# Substitutions in a minibinder against a Zoogloea NlpC/P60 family protein

The target is an NlpC/P60 family protein from Zoogloea.

Target sequence: MNPEDGHAANFARKMSSVTSSEYANLSGMMCWDAVMYCALKAGIIDQKKFDRLRGDQDLVALTDFAVAGPNAMYRLEPGNVIDFFEGAQIVHAMLCVGRGLAAGNKNDCVGVGHWVGWEILDLSNSLAWQAAAPDTISAPSPTHGTRLLLVRRCPISYLAYK

Starting binder sequence: MRRRRFFNRAEAKEFIRKARKMSVDSLIRFLANLAENIENSDYYDDDDYDYKEAYKLIAKVLIEKLSA

The predicted pose of the binder on its target:
Amino acid sequence: MNPEDGHAANFARKMSSVTSSEYANLSGMMCWDAVMYCALKAGIIDQKKFDRLRGDQDLVALTDFAVAGPNAMYRLEPGNVIDFFEGAQIVHAMLCVGRGLAAGNKNDCVGVGHWVGWEILDLSNSLAWQAAAPDTISAPSPTHGTRLLLVRRCPISYLAYK
Amino acid sequence: MRRRRFFNRAEAKEFIRKARKMSVDSLIRFLANLAENIENSDYYDDDDYDYKEAYKLIAKVLIEKLSA
Repeated sequence: MNPEDGHAANFARKMSSVTSSEYANLSGMMCWDAVMYCALKAGIIDQKKFDRLRGDQDLVALTDFAVAGPNAMYRLEPGNVIDFFEGAQIVHAMLCVGRGLAAGNKNDCVGVGHWVGWEILDLSNSLAWQAAAPDTISAPSPTHGTRLLLVRRCPISYLAYK
Repeated sequence: MRRRRFFNRAEAKEFIRKARKMSVDSLIRFLANLAENIENSDYYDDDDYDYKEAYKLIAKVLIEKLSA
């Protein structure tokens, strides 16, 4: 276990309050940029690397380690990036903060939460996990109709190697 | 091609409610980040998002606070 993963998760949790010092910054970023910002604040990447990587959604898509259902999501360790894919295209990214909870911005992409605002959601209990394809959720979208999204994860500390 | 998403009434109300709790400094930073995202919006597959609408709502709250 890399302690920096825990530091990123702690930052993400602490900054979910609207009065917190970084709420406005996280809430004004794309979902994957906000996740990388947590890595910056945890010391996993430096500012130069953050500036290079921001806006590059393919770099947040780090792995195909599956999250196979709500129980796997509940057991996922804090500091895992959670990526959501429609086919091969990354659609959304969040940061696990433990016990099935994850922080993110623009979370309505996954069928729950708000499209603007850094917030913590209970992914294990709120996502529409598919029984027949356990690593898959059904995500209604006001603008796209219902999407099927694959759920993947990796430790956020993996960004150090990009 | 992108499809713009507008706040529905409930979403706008909740967004404004949260923004009113923020300090002037935080609102200014929020506007700066939203402006940067508006400038860079063509780098996203983001048919669901309209940063301009979020910007307008934050600016409204900032003006309210500065006028009080």

All structures and outcomes here are computational predictions about the binding interface, not measurements.

## 1. Binder Asp47

Asp47 lies in helix 3 of the starting binder, which has no reliable docked position. Is histidine in place of Asp47 predicted to be enhancing, neutral or detrimental?

Neutral. The docking stays uncertain, so no contacts can be assigned, and the starting design remains the parent.

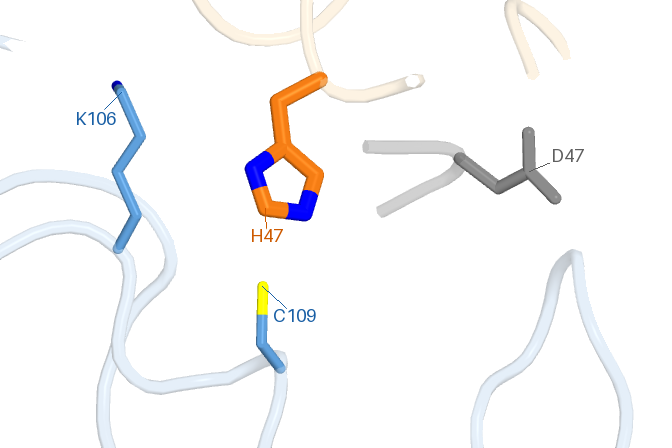
Histidine in place of binder Asp47 near target Lys106 and Cys109, with the old side chain gray, the new one orange and target residues blue. Dashes in these pictures mark polar contacts in a single prediction; the description keeps to bonds found in a majority of the models.

## 2. Binder Tyr44

Tyr44 is a loop residue with no established partner. What's the likely effect of leucine in place of Tyr44?

Likely no real change. Trading the aromatic ring for an aliphatic side chain leaves the placement unresolved, and the parent stays.

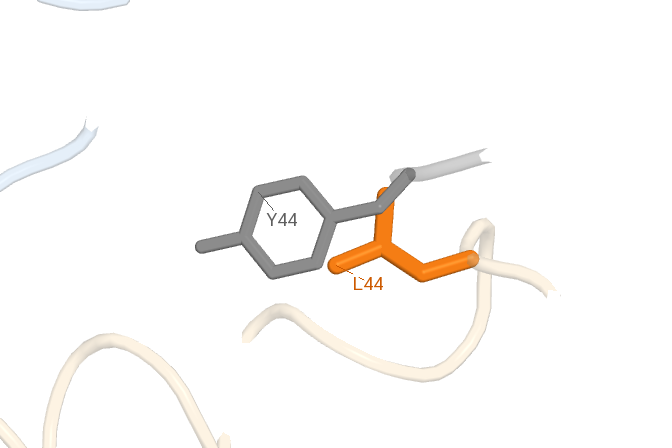
Leucine in place of binder Tyr44, with no target residue close enough to draw.

## 3. Binder Arg3

Arg3, in the N-terminal loop, also lacks dependable contacts. What is the verdict on glycine in place of Arg3?

Neutral in the prediction, so it is not kept. The glycine only grazes target Thr143, apparently too little to matter.

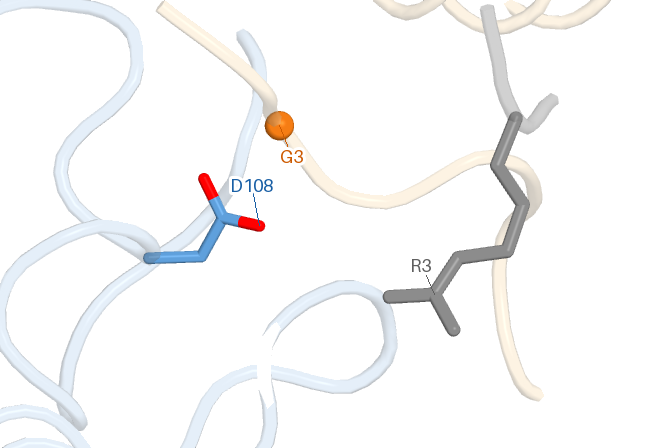
Glycine in place of binder Arg3, shown with target Asp108.

## 4. Binder Ser26

Ser26 sits in helix 2 of the still unplaced parent. Is phenylalanine in place of Ser26 affinity-enhancing, affinity-reducing or affinity-neutral?

Affinity-reducing, as modelled, and it is dropped. Neither design docks convincingly, so contacts cannot explain the loss.

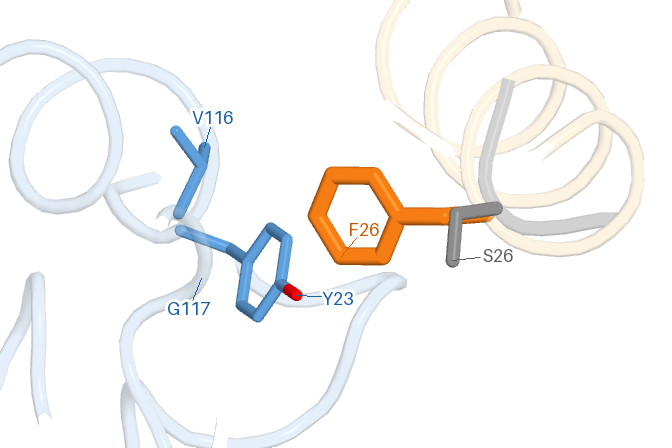
Phenylalanine in place of binder Ser26, shown with target Tyr23, Val116 and Gly117.

## 5. Binder Asn33

Asn33, further along helix 2, has no defined contacts either. Should threonine in place of Asn33 be prioritized when choosing binders to make?

Yes; predicted binding rises greatly, and this variant becomes the parent. The binder now has a defined position, with Thr33 hydrogen-bonding to target Asn25 and packing against Asn25 and Gly28. Threonine's compact pairing of hydroxyl and methyl probably suits the close approach that the target's glycine allows.

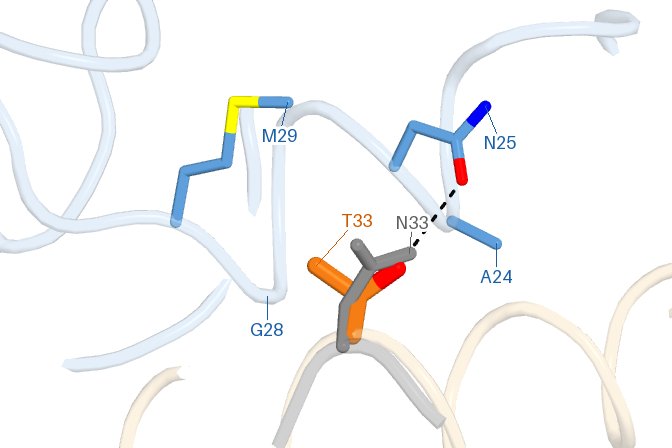
Threonine in place of binder Asn33 beside target Ala24, Asn25, Gly28 and Met29.

## 6. Binder Glu36

Glu36 in helix 2 forms a salt bridge with target Arg54. How would you characterise the effect of tryptophan in place of Glu36?

Unfavourable: predicted binding suffers, and glutamate stays. The indole rests against Arg54, but that packing seems a poor exchange for a complementary charge.

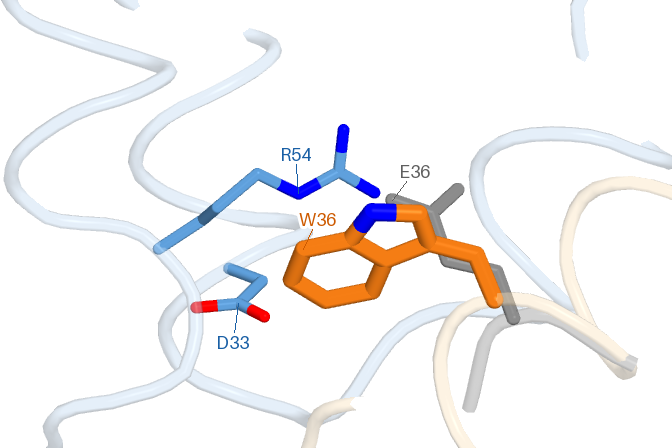
Tryptophan in place of binder Glu36 near target Asp33 and Arg54.

## 7. Binder Met1

Met1, at the tip of the N-terminal loop, makes no lasting contact with the target. Is isoleucine in place of Met1 enhancing, neutral or detrimental?

Detrimental in the model, so the parent stands. Isoleucine finds no partner either, while binder Met22 gains packing against target Val18. These contacts do not account for the decline.

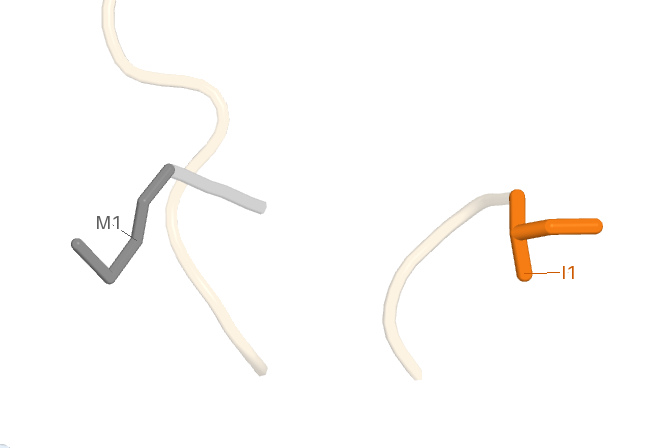
Isoleucine in place of binder Met1, with no target residue within drawing range.

## 8. Binder Arg5 and Ser26

Loop residue Arg5 pairs with target Asp108 and lies against Trp115, while Ser26 brushes target Ala24. What's the likely effect of tyrosine in place of Arg5 together with valine in place of Ser26?

Likely a large loss in binding; neither is kept. Tyr5 holds neither of arginine's contacts and Val26 still only brushes Ala24, though binder Asn37 gains a hydrogen bond to target Arg54. Losing the arginine's interactions may be responsible, but the two substitutions cannot be separated.

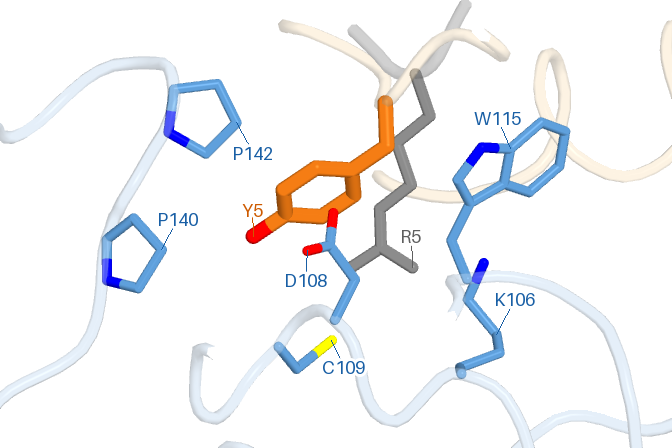
Tyrosine in place of binder Arg5, with target residues including Lys106, Asp108 and Trp115.

## 9. Binder Asp47

In the current parent, Asp47 has no stable hold on the target. What is the verdict on tyrosine in place of Asp47?

Beneficial, by prediction, giving a new parent. Tyr47 packs against target Cys109. Nearby, binder Asp46 gains a salt bridge to target Arg147, and binder Tyr49 meets target Lys106 and Trp115. The larger ring may help seat helix 3. Histidine made no difference here, but was tried before the binder had a settled position.

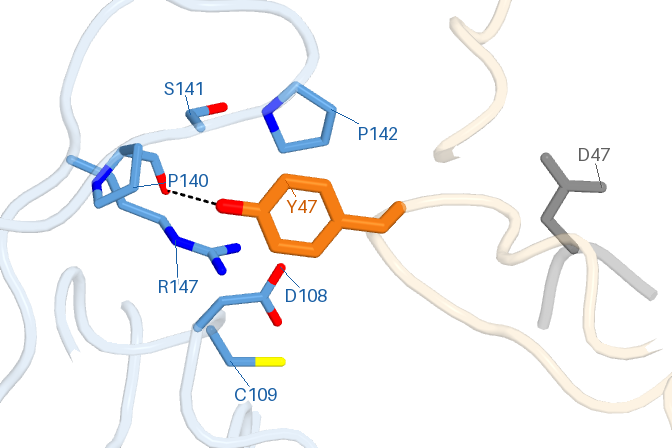
Tyrosine in place of binder Asp47, with target residues including Asp108, Cys109, Pro142 and Arg147.

## 10. Binder Asp50 and Glu53

Both helix 3 residues touch target Trp115 only lightly. Is arginine in place of both Asp50 and Glu53 affinity-enhancing, affinity-reducing or affinity-neutral?

Affinity-reducing in the computation, and the pair is discarded. Arg50 reaches target Asp108 and Trp115 but also approaches the positive Lys106; Arg53 merely skims Trp115. Binder Ala54 gains packing on target Trp115 and Val116, while binder Arg5 loses both its partners and binder Phe30 leaves Val116. Repulsion and competition for Asp108 could outweigh the gains, though neither substitution is isolated.

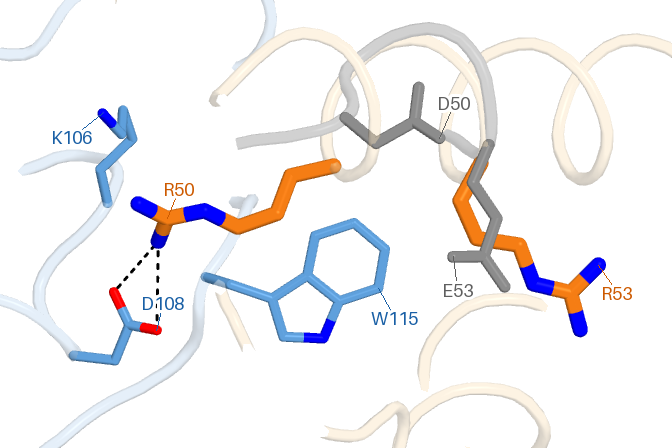
Arginine in place of binder Asp50 and Glu53, near target Lys106, Asp108 and Trp115.

## 11. Binder Asp46

Asp46 in helix 3 forms a salt bridge with target Arg147. Should alanine in place of Asp46 be prioritized?

No, deprioritize it; predicted binding falls sharply. Alanine makes no lasting contact, binder Asn37 leaves target Met30, and binder Tyr49 leaves target Trp115. The charge pair probably steadies this arrangement.

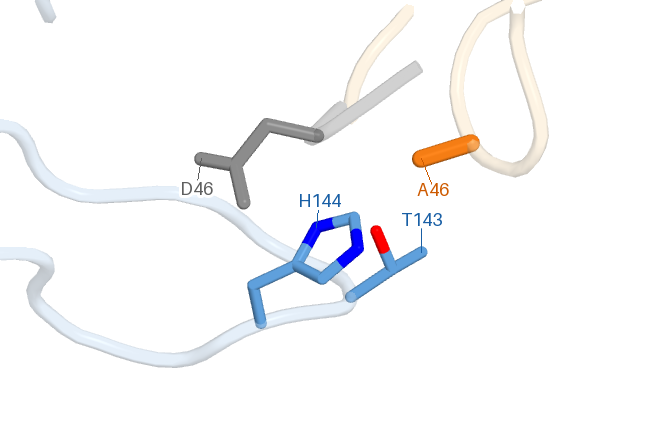
Alanine in place of binder Asp46, shown with target Thr143 and His144.

## 12. Binder Lys18 and Phe30

Lys18 in helix 1 rests on target Val18, and Phe30 in helix 2 nestles among target Ala24, Ser27, Gly28 and Val116. How would you characterise leucine in place of Lys18 combined with tyrosine in place of Phe30?

Strongly unfavourable: modelled binding suffers badly, and the parent stays. The variant no longer docks reliably. An added hydroxyl might disturb the snug site around the ring, but this pair alone cannot assign blame.

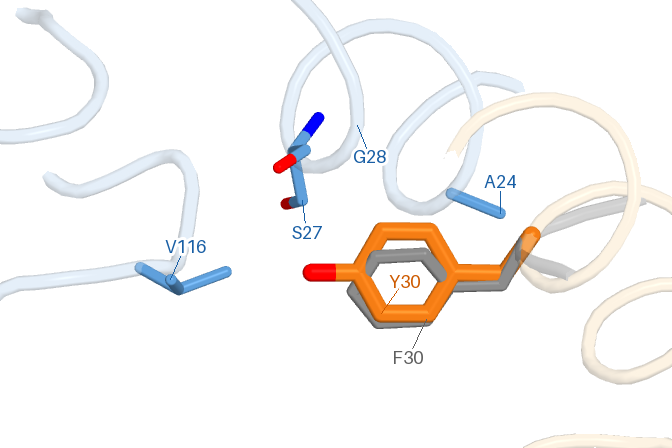
Tyrosine in place of binder Phe30, overlaid beside target Ala24, Ser27, Gly28 and Val116.

## 13. Binder Asn37 and Asp46

Asn37 in helix 2 hydrogen-bonds to the backbone of target Gly28 and packs against Met30; Asp46 pairs with target Arg147. Is methionine in place of Asn37, with isoleucine in place of Asp46, enhancing, neutral or detrimental?

Highly detrimental in the prediction, and not carried forward. The placement becomes uncertain. Neither hydrophobic side chain can reproduce the polar interaction it replaces, which plausibly explains the combined loss.

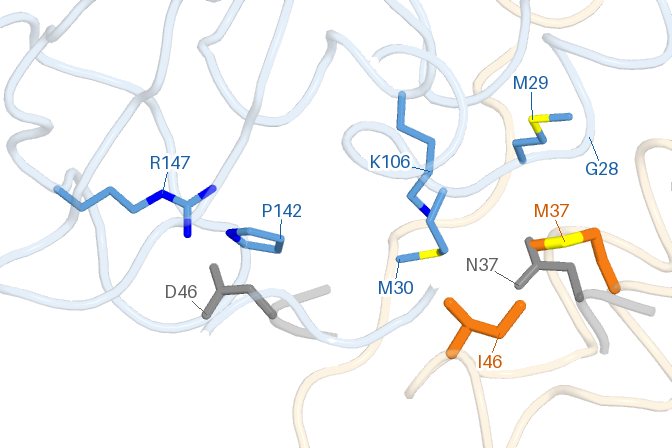
Methionine in place of binder Asn37 and isoleucine in place of Asp46, with target residues including Gly28, Met30 and Arg147.

## 14. Binder Met22

Met22, in the loop between helices 1 and 2, packs against target Val18, Tyr23 and Ala24. What's the likely effect of glycine in place of Met22?

Likely a large loss in binding, so methionine stays. No dependable docking remains. Glycine presumably leaves this hydrophobic patch uncovered and may also loosen the loop.

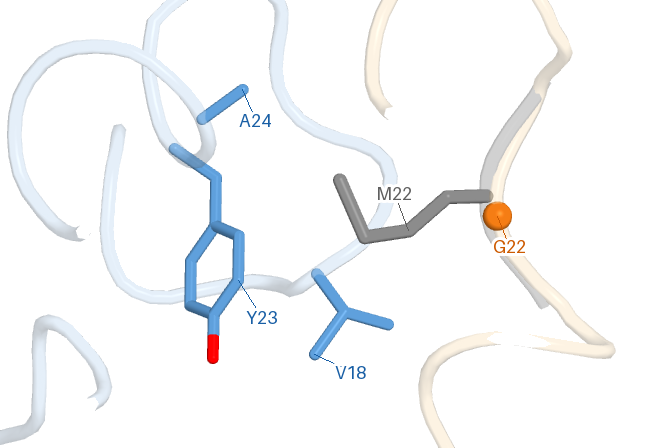
Glycine in place of binder Met22, overlaid beside target Val18, Tyr23 and Ala24.

## 15. Binder Tyr49

Tyr49 in helix 3 packs against target Lys106, Cys109 and Trp115 and hydrogen-bonds to Asp108. What is the verdict on lysine in place of Tyr49?

Severely detrimental, as computed; the parent is unchanged. Lysine finds no steady partner and the binder shifts. Its Tyr51 and Ala54 gain contacts with target Met29 and Val116 respectively, but its Arg5, Asp46 and Tyr47 lose theirs with target Trp115, Arg147 and Cys109. A flexible cation probably cannot replace a flat ring beside Lys106.

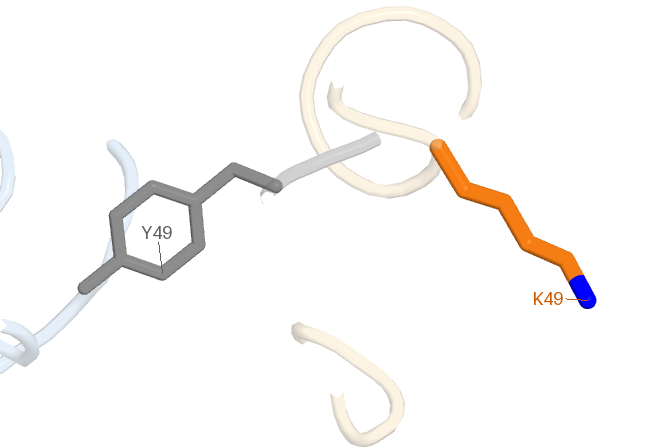
Lysine in place of binder Tyr49, with no target residue near enough to show.

## 16. Binder Asp46

The parent retains the salt bridge from Asp46 to target Arg147. Is serine in place of Asp46 affinity-enhancing, affinity-reducing or affinity-neutral?

Predicted to be affinity-reducing, though less so than alanine, and aspartate stays. Serine only grazes Arg147, again suggesting that the charge matters in this arrangement. Binder Tyr51 gains hydrogen bonds to target Asn105 and the Met29 backbone, which may soften the loss.

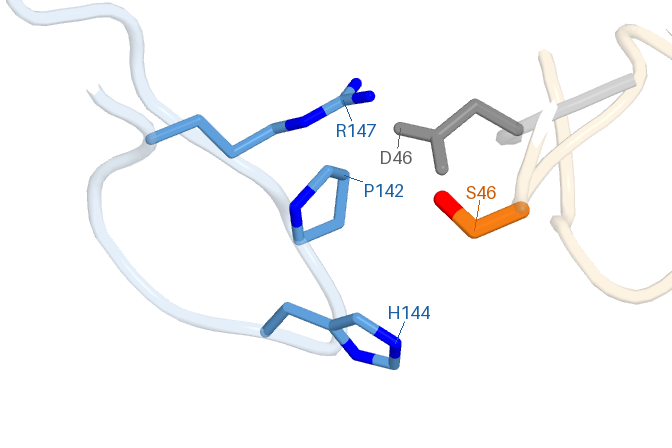
Serine in place of binder Asp46 near target Pro142, His144 and Arg147.

## 17. Binder Phe30

Phe30 contacts target Ala24, Ser27, Gly28 and Val116. Should tyrosine in place of Phe30, on its own, be prioritized?

No, deprioritize it; predicted binding falls steeply. The ring keeps its other partners but loses Val116, suggesting that the site accommodates a hydroxyl poorly. This substitution could therefore explain much of the loss in variant 12.

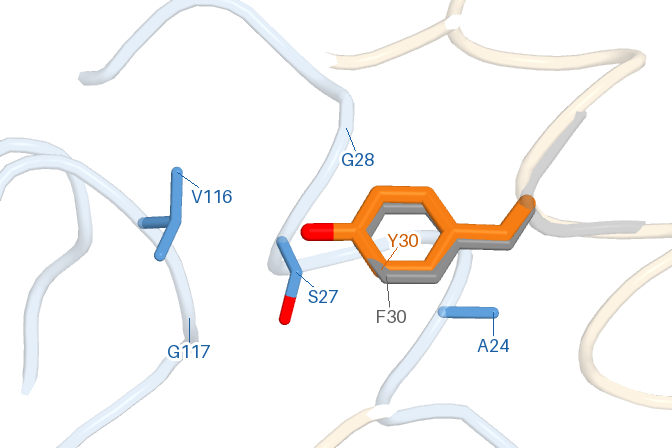
Tyrosine in place of binder Phe30 among target Ala24, Ser27, Gly28, Val116 and Gly117.

## 18. Binder Phe15 and Arg29

Phe15 in helix 1 packs against target Val116, while Arg29 in helix 2 skims target Ala24 and Asn25. How would you characterise tyrosine in place of Phe15 together with threonine in place of Arg29?

Favourable: predicted binding improves, and both enter the parent. Tyr15 hydrogen-bonds to the Val116 backbone and Thr29 packs against Ala24. The binder shifts, bringing its Phe6 onto target Trp115 and its Asp50 into a salt bridge with target Lys106. Binder Arg5 gives up target Asp108 and Trp115, and binder Asp46 gives up target Arg147. The new fit apparently outweighs these losses, though neither substitution can be credited alone.

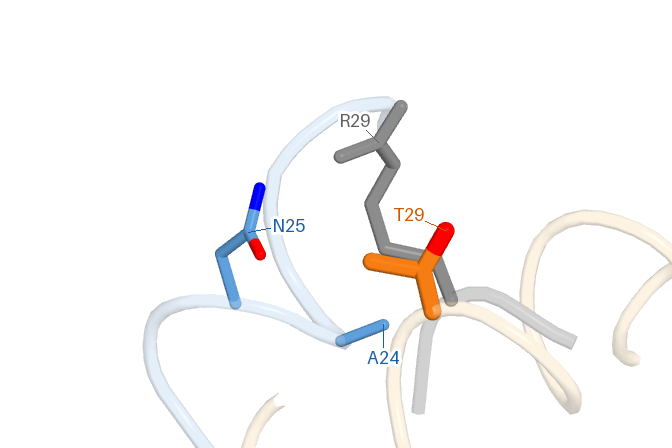
Threonine in place of binder Arg29 beside target Ala24 and Asn25.

## 19. Binder Ser41

Loop residue Ser41 makes glancing contact with target Met30. Is tyrosine in place of Ser41 enhancing, neutral or detrimental?

Strongly detrimental in the model, and it is not kept. Tyr41 packs against Met30, but the binder moves. Its Arg5 regains target Asp108 and Trp115, its Phe6 and Asp50 lose target Trp115 and Lys106, and its Glu11 approaches the like-charged target Asp108. The bulky ring may force a poorer overall fit.

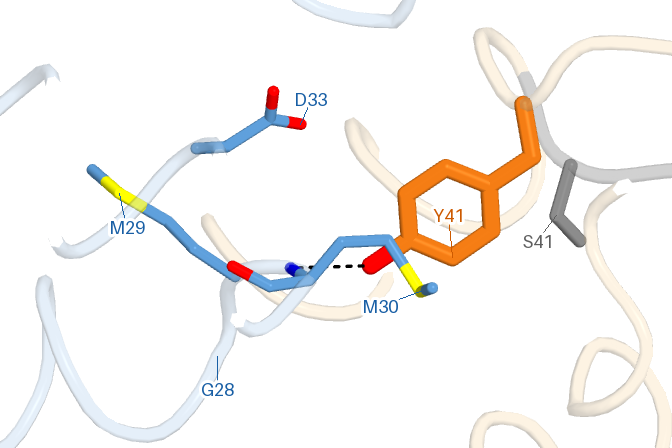
Tyrosine in place of binder Ser41 near target Gly28, Met29, Met30 and Asp33.

## What the predictions favor

The best design is variant 18, carrying Tyr15, Thr29, Thr33 and Tyr47. Its interface is confidently modelled, and its predicted binding is far better than the start's.

Final binder sequence: MRRRRFFNRAEAKEYIRKARKMSVDSLITFLATLAENIENSDYYDDYDYDYKEAYKLIAKVLIEKLSA

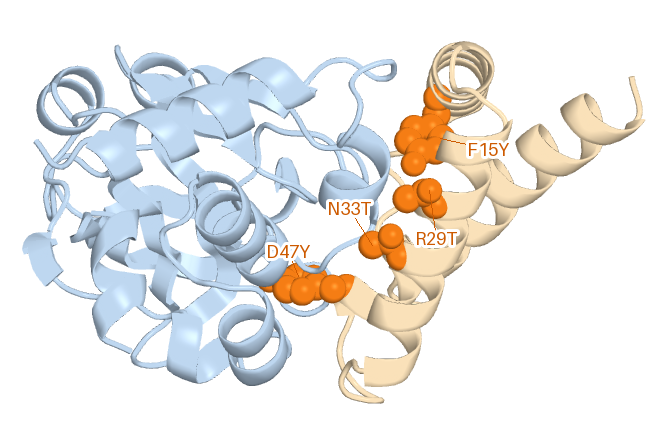
The final complex, with the target pale blue, the binder pale orange and side chains that differ from the start as orange spheres.

Along the target's stretch from Val18 to Met30, the predictions favor close packing with well-placed hydrogen bonds. This means hydrophobic Met22 and Phe30 in the binder, compact Thr33 against target Asn25 and Gly28, and binder Asn37 bonding to the Gly28 backbone.

Target Trp115 and Val116 offer a second packing surface. Binder Phe6, Phe7, Ala54 and Leu57 cover the tryptophan, and binder Tyr15 bonds to the valine's backbone. Binder Tyr47 lays an aromatic ring against target Met30, Lys106 and Cys109 and bonds to the Val91 backbone.

Opposite charges complete the interface: binder Glu36 with target Arg54, binder Asp50 with target Lys106, and binder Arg4 with target Asp108. Binder Asp46 and Tyr49 matter in the earlier arrangement, but neither is among the final contacts.

The predictions disfavor a hydroxyl on binder Phe30, glycine at binder position 22, bulky rings at 26, 36 or 41, and added positive charge near target Lys106. A new local contact seems to help only when the rest of the interface still fits.